The target was a bacterial DUF2442 domain-containing protein. Its site ran across several strands, their neighbouring loops and the edge of a helix, and the starting binder, a 94-residue minibinder, met it mainly through its third helix.

Target sequence: MGILAAAADERVADVRFDEDRLIVDLMDGRTIAVPLAWYPRLFEATPAQRAHWEKIGAGYGIHWPDIDEDLSTEGLLRGAPAPRVKAA

Starting binder: SPDDLSDEEKEKIYKKEFDKQAKKYRKKIKKDFGEDEAKKFDKVAKEVKIKVIGDAVYLFLTKGFSVADVLEFIRLMAKLAYKNFAALVRKRNQ

Modelled complex:
């Protein structure tokens, strides 16, 4: 049953930030919000560095060239933070 | 066109691309961290390969993605496996 889209489509549509979260809109209309603290390079990045992103992996990934950070929509949906630094 | 190949031929192309990426990243790990860590990466890459190729064959073929798109997906997932592994090694060596 396609409410907004005919089928799931986990490709990135947009990337946004609020005070403490990374927000990713998917092509199928879902929105994923995760804590920035899960991604230390993004957490420490300037607003300009955060805004400078590009789609990769046929839209299934996001790359931030200024900080060499990469995320997949699969990882975001699974709830996979950046490799542990010490939090858990 | 590679999109007109059989499913079996496409899967071979996908596996070959993953192996190419894994070999590239293994060389970087060996150079940066030594052979013992590169051997550990081989085990990680083997597990990641199974999942990634399964996703590539199942999800993308049923959704009509081109071979080129699936190759880009494979390159992304291999890169993420490498970056995750390298980050954990650096943390352990701190």
């Amino acid at each position: 049953m396609g409410i907004l889209a005919a089928a799931a489509d986990e490709r990135v549509a947009d990337v946004r930030f609020d005070e403490d979260r990374l927000i990713v809109d998917l092509m199928d209309g879902r929105t994923i919000a995760v804590p920035l603290a899960w991604y230390p390079r993004l957490f420490e990045a300037t607003p300009a560095q955060r805004a400078h992103w590009e789609k990769i992996g046929a839209g299934y990934g996001i790359h931030w060239p200024d900080i060499d950070e990469d995320l997949s929509t699969e990882g975001l949906l699974r709830g996979a933070p950046a490799p542990r630094v010490k939090a858990a | 066109s590679p999109d007109d190949l059989s499913d079996e031929e496409k899967e071979k192309i996908y596996k070959k691309e993953f192996d190419k990426q894994a070999k590239k990243y293994r060389k970087k790990i060996k150079k940066d961290f030594g052979e013992d860590e590169a051997k550990k990466f081989d085990k990680v890459a083997k597990e990641v390969k199974i999942k990634v190729i399964g996703d590539a064959v199942y999800l993308f073929l049923t959704k009509g993605f081109s071979v080129a798109d699936v190759l880009e997906f494979i390159r992304l997932m291999a890169k993420l496996a490498y970056k995750n592994f390298a980050a954990l090694v650096r943390k352990r060596n701190q």

All structures and binding changes here were computed, and none was measured. Swaps always refer to the binder, and each mutant was built on and compared with the best design so far.

With Leu80Tyr, the predicted complex seemed far more loosely bound. The binder's Leu80, in helix 3, had packed against the target's Asp70 and Ser72, whereas the mutant could not be placed reliably. The larger, rigid ring may not have fitted there.

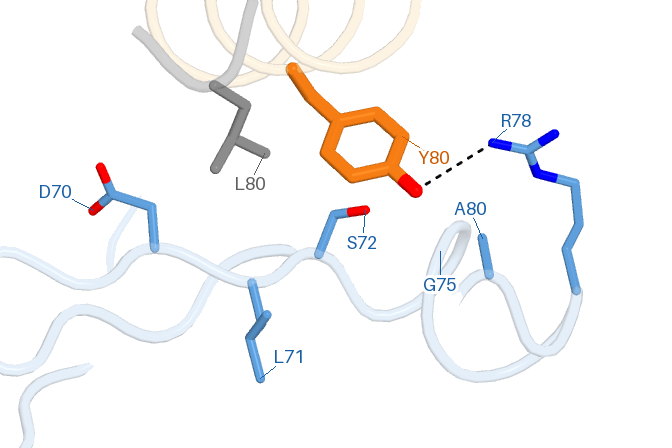
Leu80Tyr near target Asp70, Leu71 and Ser72, with the old side chain gray, the new one orange and target residues blue. Here and below, any dashes link polar atoms that lie close in one sampled model; the text counts only contacts that most of the models share.

A small polar swap, Leu80Ser, plainly weakened predicted binding. Again the pose was uncertain. Serine probably left empty the space leucine had filled, suggesting that this spot suited a medium-sized hydrophobic side chain.

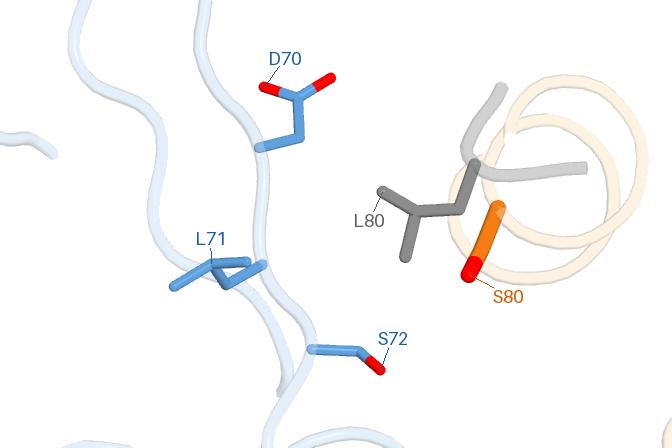
Leu80Ser beside target Asp70, Leu71 and Ser72.

When Lys63Pro was introduced, the computed verdict was severe impairment. Lys63, in binder helix 2, had hydrogen-bonded to the backbone of target Ala8, and no dependable pose emerged without it. Proline cannot donate that bond and may also have distorted the helix.

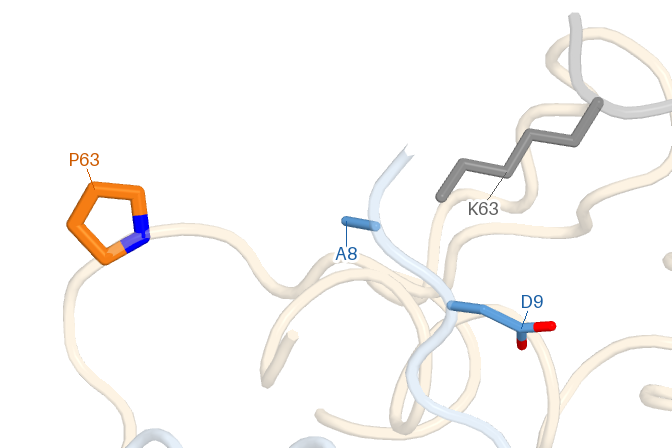
Lys63Pro, laid onto the earlier pose, with target Ala8 and Asp9.

For Lys79Glu/Lys83Arg, the predicted call was greatly reduced binding. Both helix 3 lysines had formed salt bridges with target Asp70, and Lys83 had also held Asp68 by its side chain and backbone. The mutant's placement was unclear. Putting glutamate beside an aspartate looked the likelier problem, though the swaps were not separated.

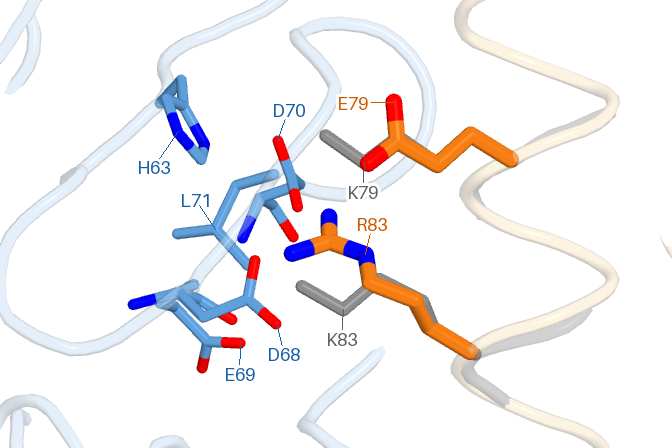
Lys79Glu/Lys83Arg, laid onto the earlier pose, near target Asp68, Glu69 and Asp70.

Swapping in Phe73Ile/Leu76Ile gave a much weaker predicted binder. In helix 3, Phe73 had packed on target Tyr60, and Leu76 on Ile56, Gly57, Tyr60 and Gly61. No trustworthy pose remained. Isoleucine branches close to the backbone, so it may have fitted this glycine-rich surface poorly at either position.

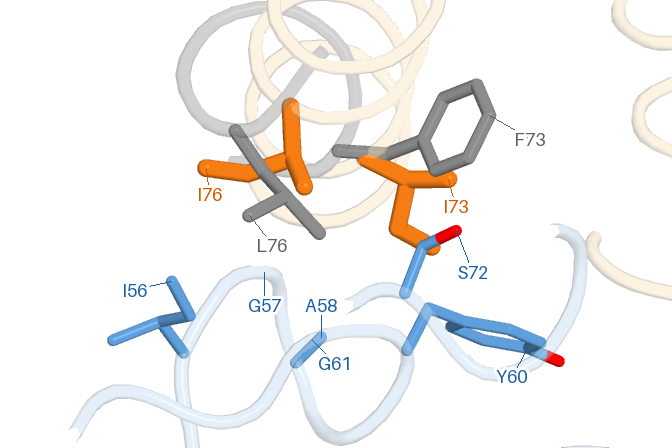
Phe73Ile/Leu76Ile facing target Ile56, Gly57, Tyr60 and Gly61.

With Val48Ala/Phe73Tyr, the modelled complex seemed plainly more tightly bound. Binder position 48, in helix 2, had no lasting target contact either way, and Tyr73 kept the packing on target Tyr60. Binder Asp55 came near target Glu74, a like-charge pairing, so the contacts did not explain the gain. Both swaps were carried forward.

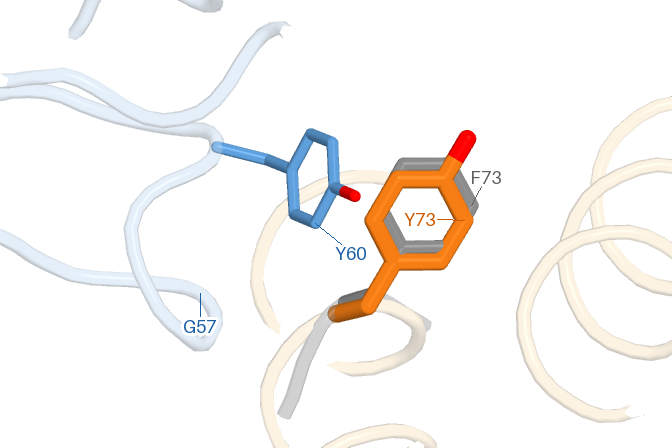
Phe73Tyr with target Gly57 and Tyr60.

A double swap in helix 3, Glu72Gln/Lys83Glu, sharply weakened predicted binding. Binder Glu72 had rested on target Gly57, and Lys83 had paired with Asp68 and Asp70. The mutant found no convincing pose. Repulsion between the new glutamate and those aspartates was plausible, but Gln72 could have contributed.

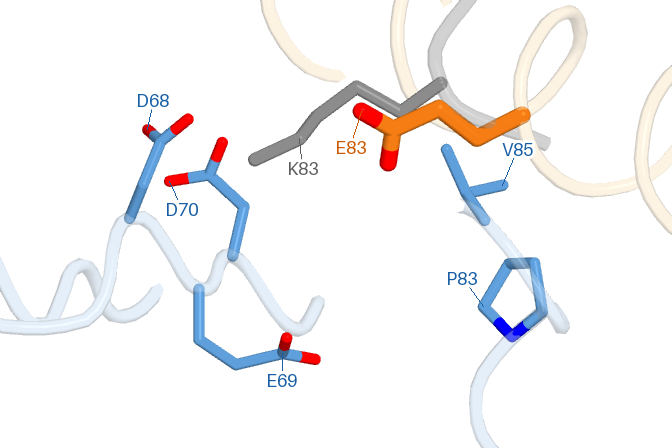
Lys83Glu beside target Asp68, Glu69 and Asp70.

When Leu88Ala/Arg92Ala was introduced, the predicted verdict was essentially no change. Leu88 had touched target Pro83 in the starting model, but neither of these late helix 3 positions held a steady contact just before or after the swaps. Their side chains seemed dispensable, and the best design so far stayed unchanged.

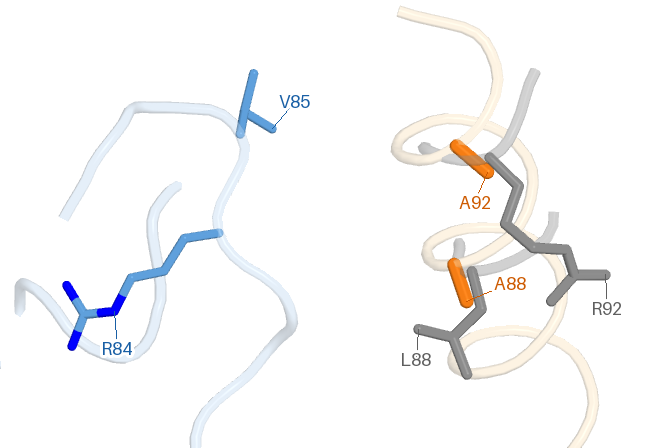
Leu88Ala/Arg92Ala near target Arg84 and Val85.

For Glu72Arg, the computed call was heavily reduced binding. Glutamate had packed on target Gly57, while the arginine mutant had no reliable placement. No salt bridge had been seen here, so the contacts left open whether charge, size or shape mattered.

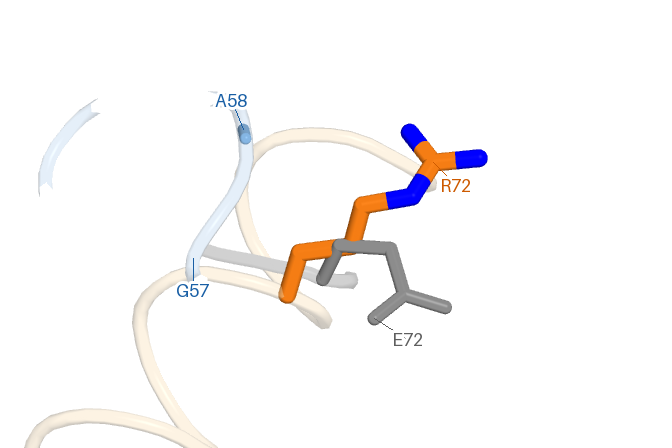
Glu72Arg next to target Gly57 and Ala58.

Swapping in Lys91Ile produced a plainly stronger predicted binder. Lys91, near the end of helix 3, had only grazed target Arg84, whereas isoleucine packed against Pro83, Arg84 and Val85. Binder Asp55 also no longer sat close to target Glu74. A hydrophobic side chain probably suited the proline and valine better than a positive charge beside arginine. This became the best design so far.

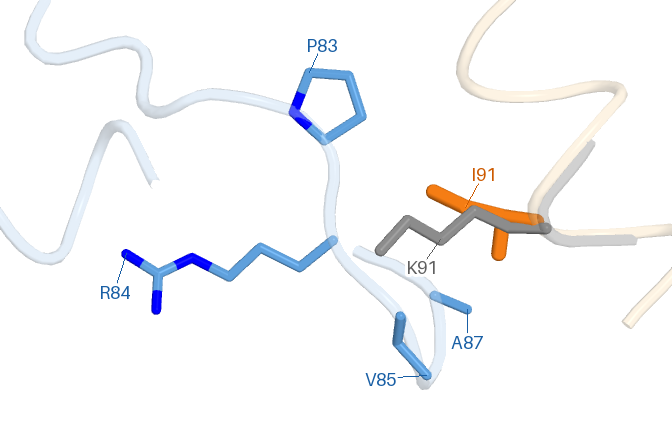
Lys91Ile with target Pro83, Arg84 and Val85.

With Leu80Tyr/Ile91Met, the computed complex seemed much more loosely bound. Leu80 had covered target Asp70 and Ser72, and Ile91 the loop from Pro83 to Val85, but the mutant's pose was unresolved. Leu80Tyr had already been very costly alone, so this said little about methionine.

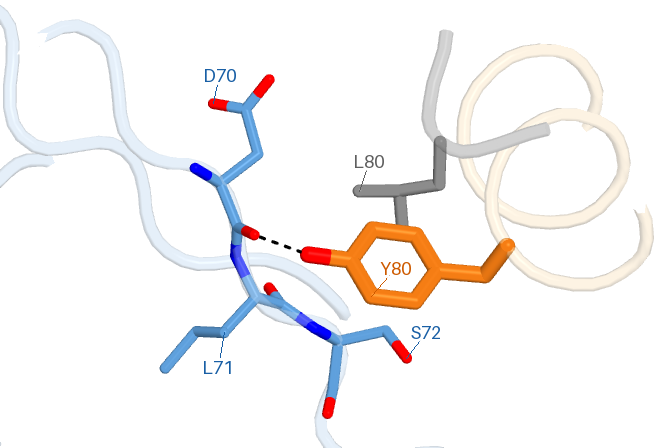
Leu80Tyr against target Asp70, Leu71 and Ser72.

A pair of swaps in helices 2 and 3, Phe60Val/Lys83Tyr, greatly weakened predicted binding. Binder position 60 made no stable target contact either way. Tyr83 merely brushed target Asp70, losing lysine's salt bridges and its hydrogen bond to Asp68. Binder Phe65 gained target Ala58, but Asp69, Leu76 and Lys79 lost packing on target Ala58, Gly61 and Asp70, respectively. The missing charge was a likely cause, although Val60 might have disturbed the binder's fold.

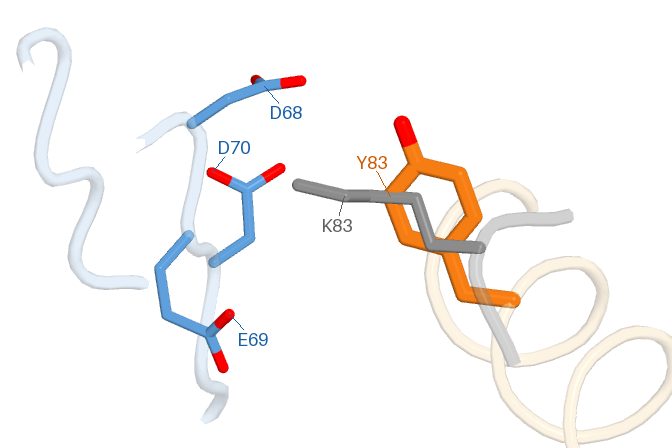
Lys83Tyr near target Asp68, Glu69 and Asp70.

When Tyr58Glu/Phe65Leu was introduced, the modelled verdict was clear improvement. Binder position 58, in helix 2, had no consistent target contact before or after. In the following loop, Phe65 had packed on target Arg11 and Tyr60, while leucine kept only Tyr60. That did not account for the gain, and neither swap could be credited alone. Both were kept.

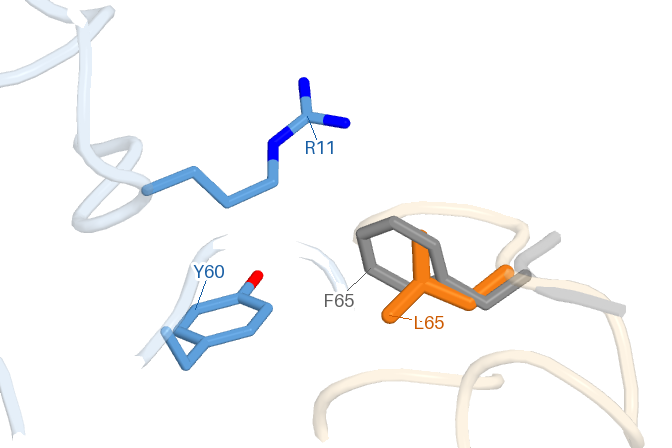
Phe65Leu with target Arg11 and Tyr60.

For Tyr73Asp, the predicted call was drastically reduced binding. The binder took a different pose, with Asp73 packing on target Ile56 and hydrogen-bonding to the Gly57 backbone instead of meeting Tyr60. The new bond apparently could not make up for losing the ring-to-ring packing.

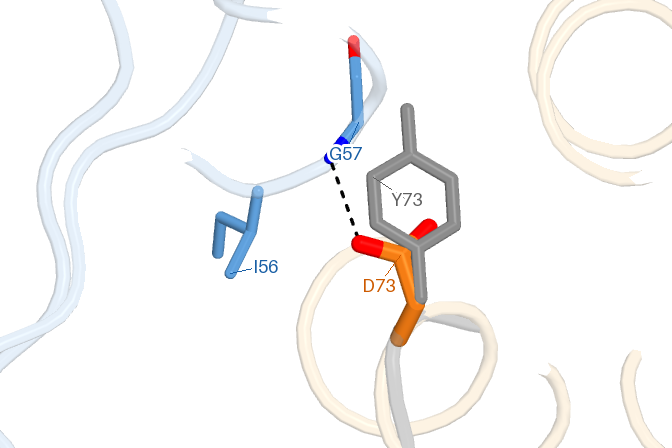
Tyr73Asp with target Ile56 and Gly57, the old binder laid onto the new pose.

Swapping in Leu65Trp/Leu76Val left a far weaker predicted binder. Both leucines had touched target Tyr60, and Leu76 had also reached Ile56, Gly57 and Gly61. The mutant could not be positioned with any certainty. Valine may have been unable to match leucine's fit, or tryptophan may have crowded the loop.

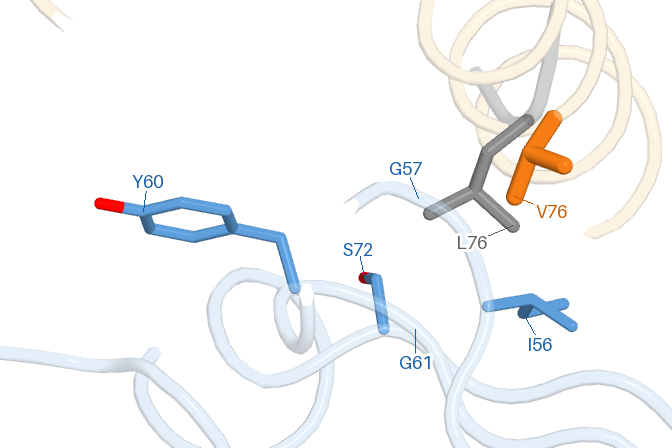
Leu76Val facing target Ile56, Gly57, Tyr60 and Gly61.

With Ala48Val/Asn84Arg, the predicted complex seemed about as tightly bound. Restoring the binder's Val48 brought no steady contact. In helix 3, Arg84 packed on target Pro83, which asparagine had scarcely reached. The extra contact came with no net benefit, and neither swap was kept.

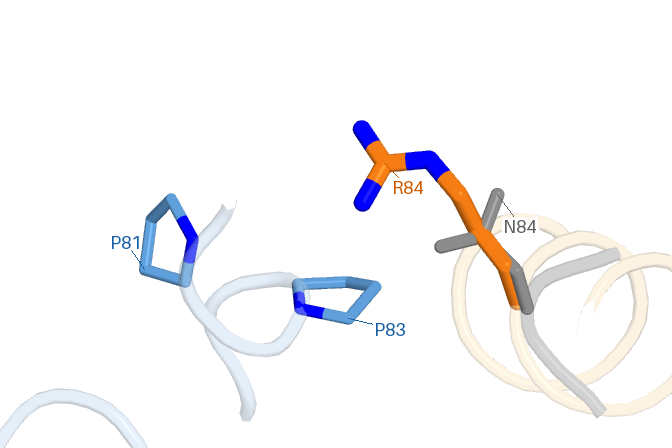
Asn84Arg near target Pro81 and Pro83.

Two swaps at adjacent positions, Glu72Ser/Tyr73Leu, severely weakened predicted binding. Binder Ser72 kept the packing on target Gly57 and added a hydrogen bond to its backbone, while Leu73 still touched Tyr60. Binder Asn84 gained packing on target Pro83, but Leu76 lost Tyr60 and Gly61. The smaller side chains may have changed how the helix sat, loosening the central packing.

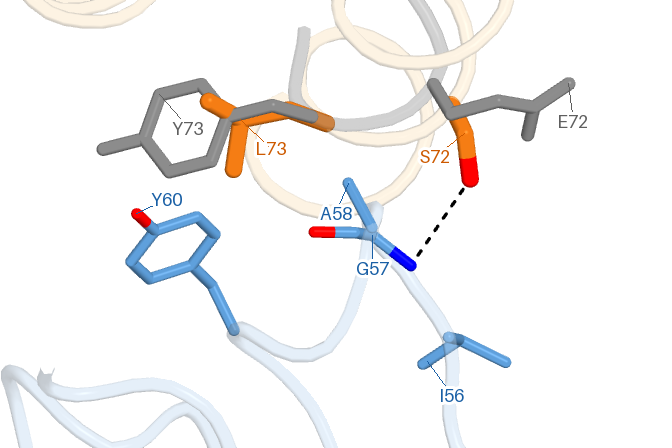
Glu72Ser/Tyr73Leu with target Gly57, Ala58 and Tyr60.

When Tyr73Trp/Met77Phe was introduced, the computed verdict was no real change. Trp73 still packed on target Tyr60, and Phe77, a turn further along helix 3, packed on target Ser72 and Glu74, which methionine had only skimmed. Binder Lys51 lost its salt bridge to Glu74, perhaps offsetting any gain. The best design so far stood.

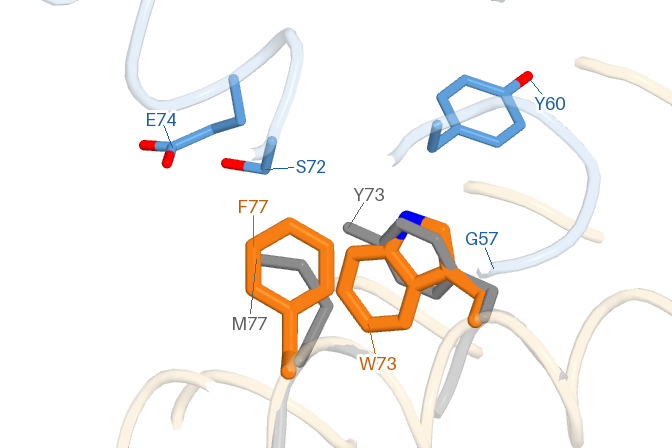
Tyr73Trp/Met77Phe with target Tyr60, Ser72 and Glu74.

For Lys83Arg/Ile91Leu, the predicted call was plainly reduced binding. Binder Arg83 kept lysine's bonds to target Asp68 and Asp70 and added a salt bridge to Glu69, but lay near the target's positive Arg41. Leu91 kept target Arg84 and Val85 but missed Pro83, and binder Lys79 lost its packing on Asp70. Either swap could have outweighed the added salt bridge.

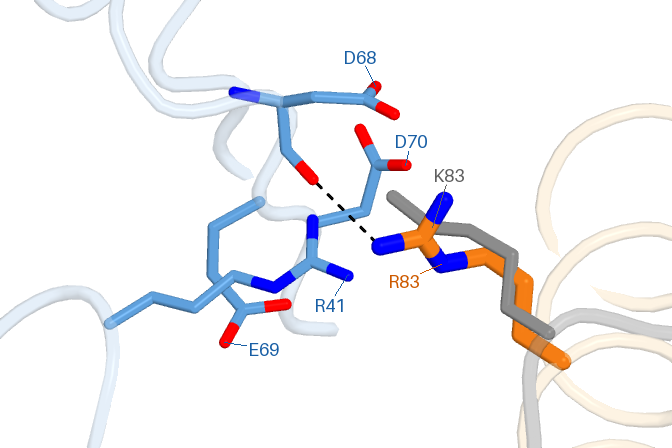
Lys83Arg among target Arg41, Asp68, Glu69 and Asp70.

The best design overall carried Val48Ala/Tyr58Glu/Phe65Leu/Phe73Tyr/Lys91Ile. It was predicted to bind far better than the start, with a confidently modelled interface.

Final binder: SPDDLSDEEKEKIYKKEFDKQAKKYRKKIKKDFGEDEAKKFDKVAKEAKIKVIGDAVELFLTKGLSVADVLEYIRLMAKLAYKNFAALVRIRNQ

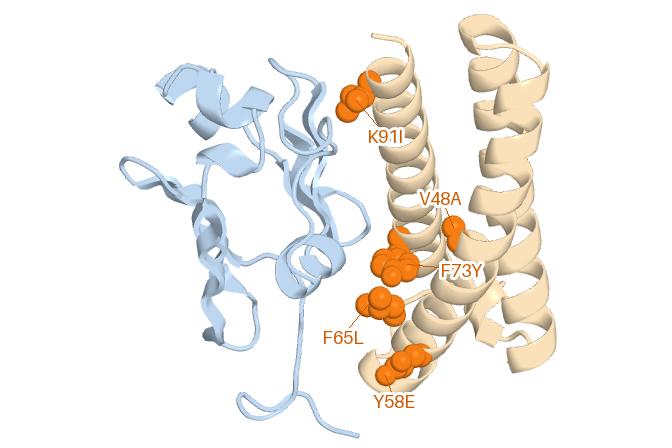
The whole final complex, target pale blue and binder pale orange, with side chains that differ from the start as orange spheres.

For this target, the predictions favored hydrophobic packing along binder helix 3: an aromatic ring at 73 against target Tyr60, Leu76 over Ile56, Gly57, Tyr60 and Gly61, and Leu80 over Asp70 and Ser72. Ile91 against the target's Pro83 to Val85 loop was the one gain traced to a single swap. They also favored binder Lys79 and Lys83 facing the acidic Asp68 to Asp70 stretch, Glu72 on Gly57, Lys63 at the Ala8 backbone, and Leu65 beside Tyr60, though that leucine arrived with Glu58.

The clearest things to avoid in the binder were tyrosine or serine at 80, proline at 63, arginine at 72 and aspartate at 73. Isoleucine or valine at 76 and replacements for Lys79 or Lys83 also fared poorly in the predictions, but were tested only alongside other swaps. Extra contacts did not guarantee better predicted binding, especially when existing ones were lost.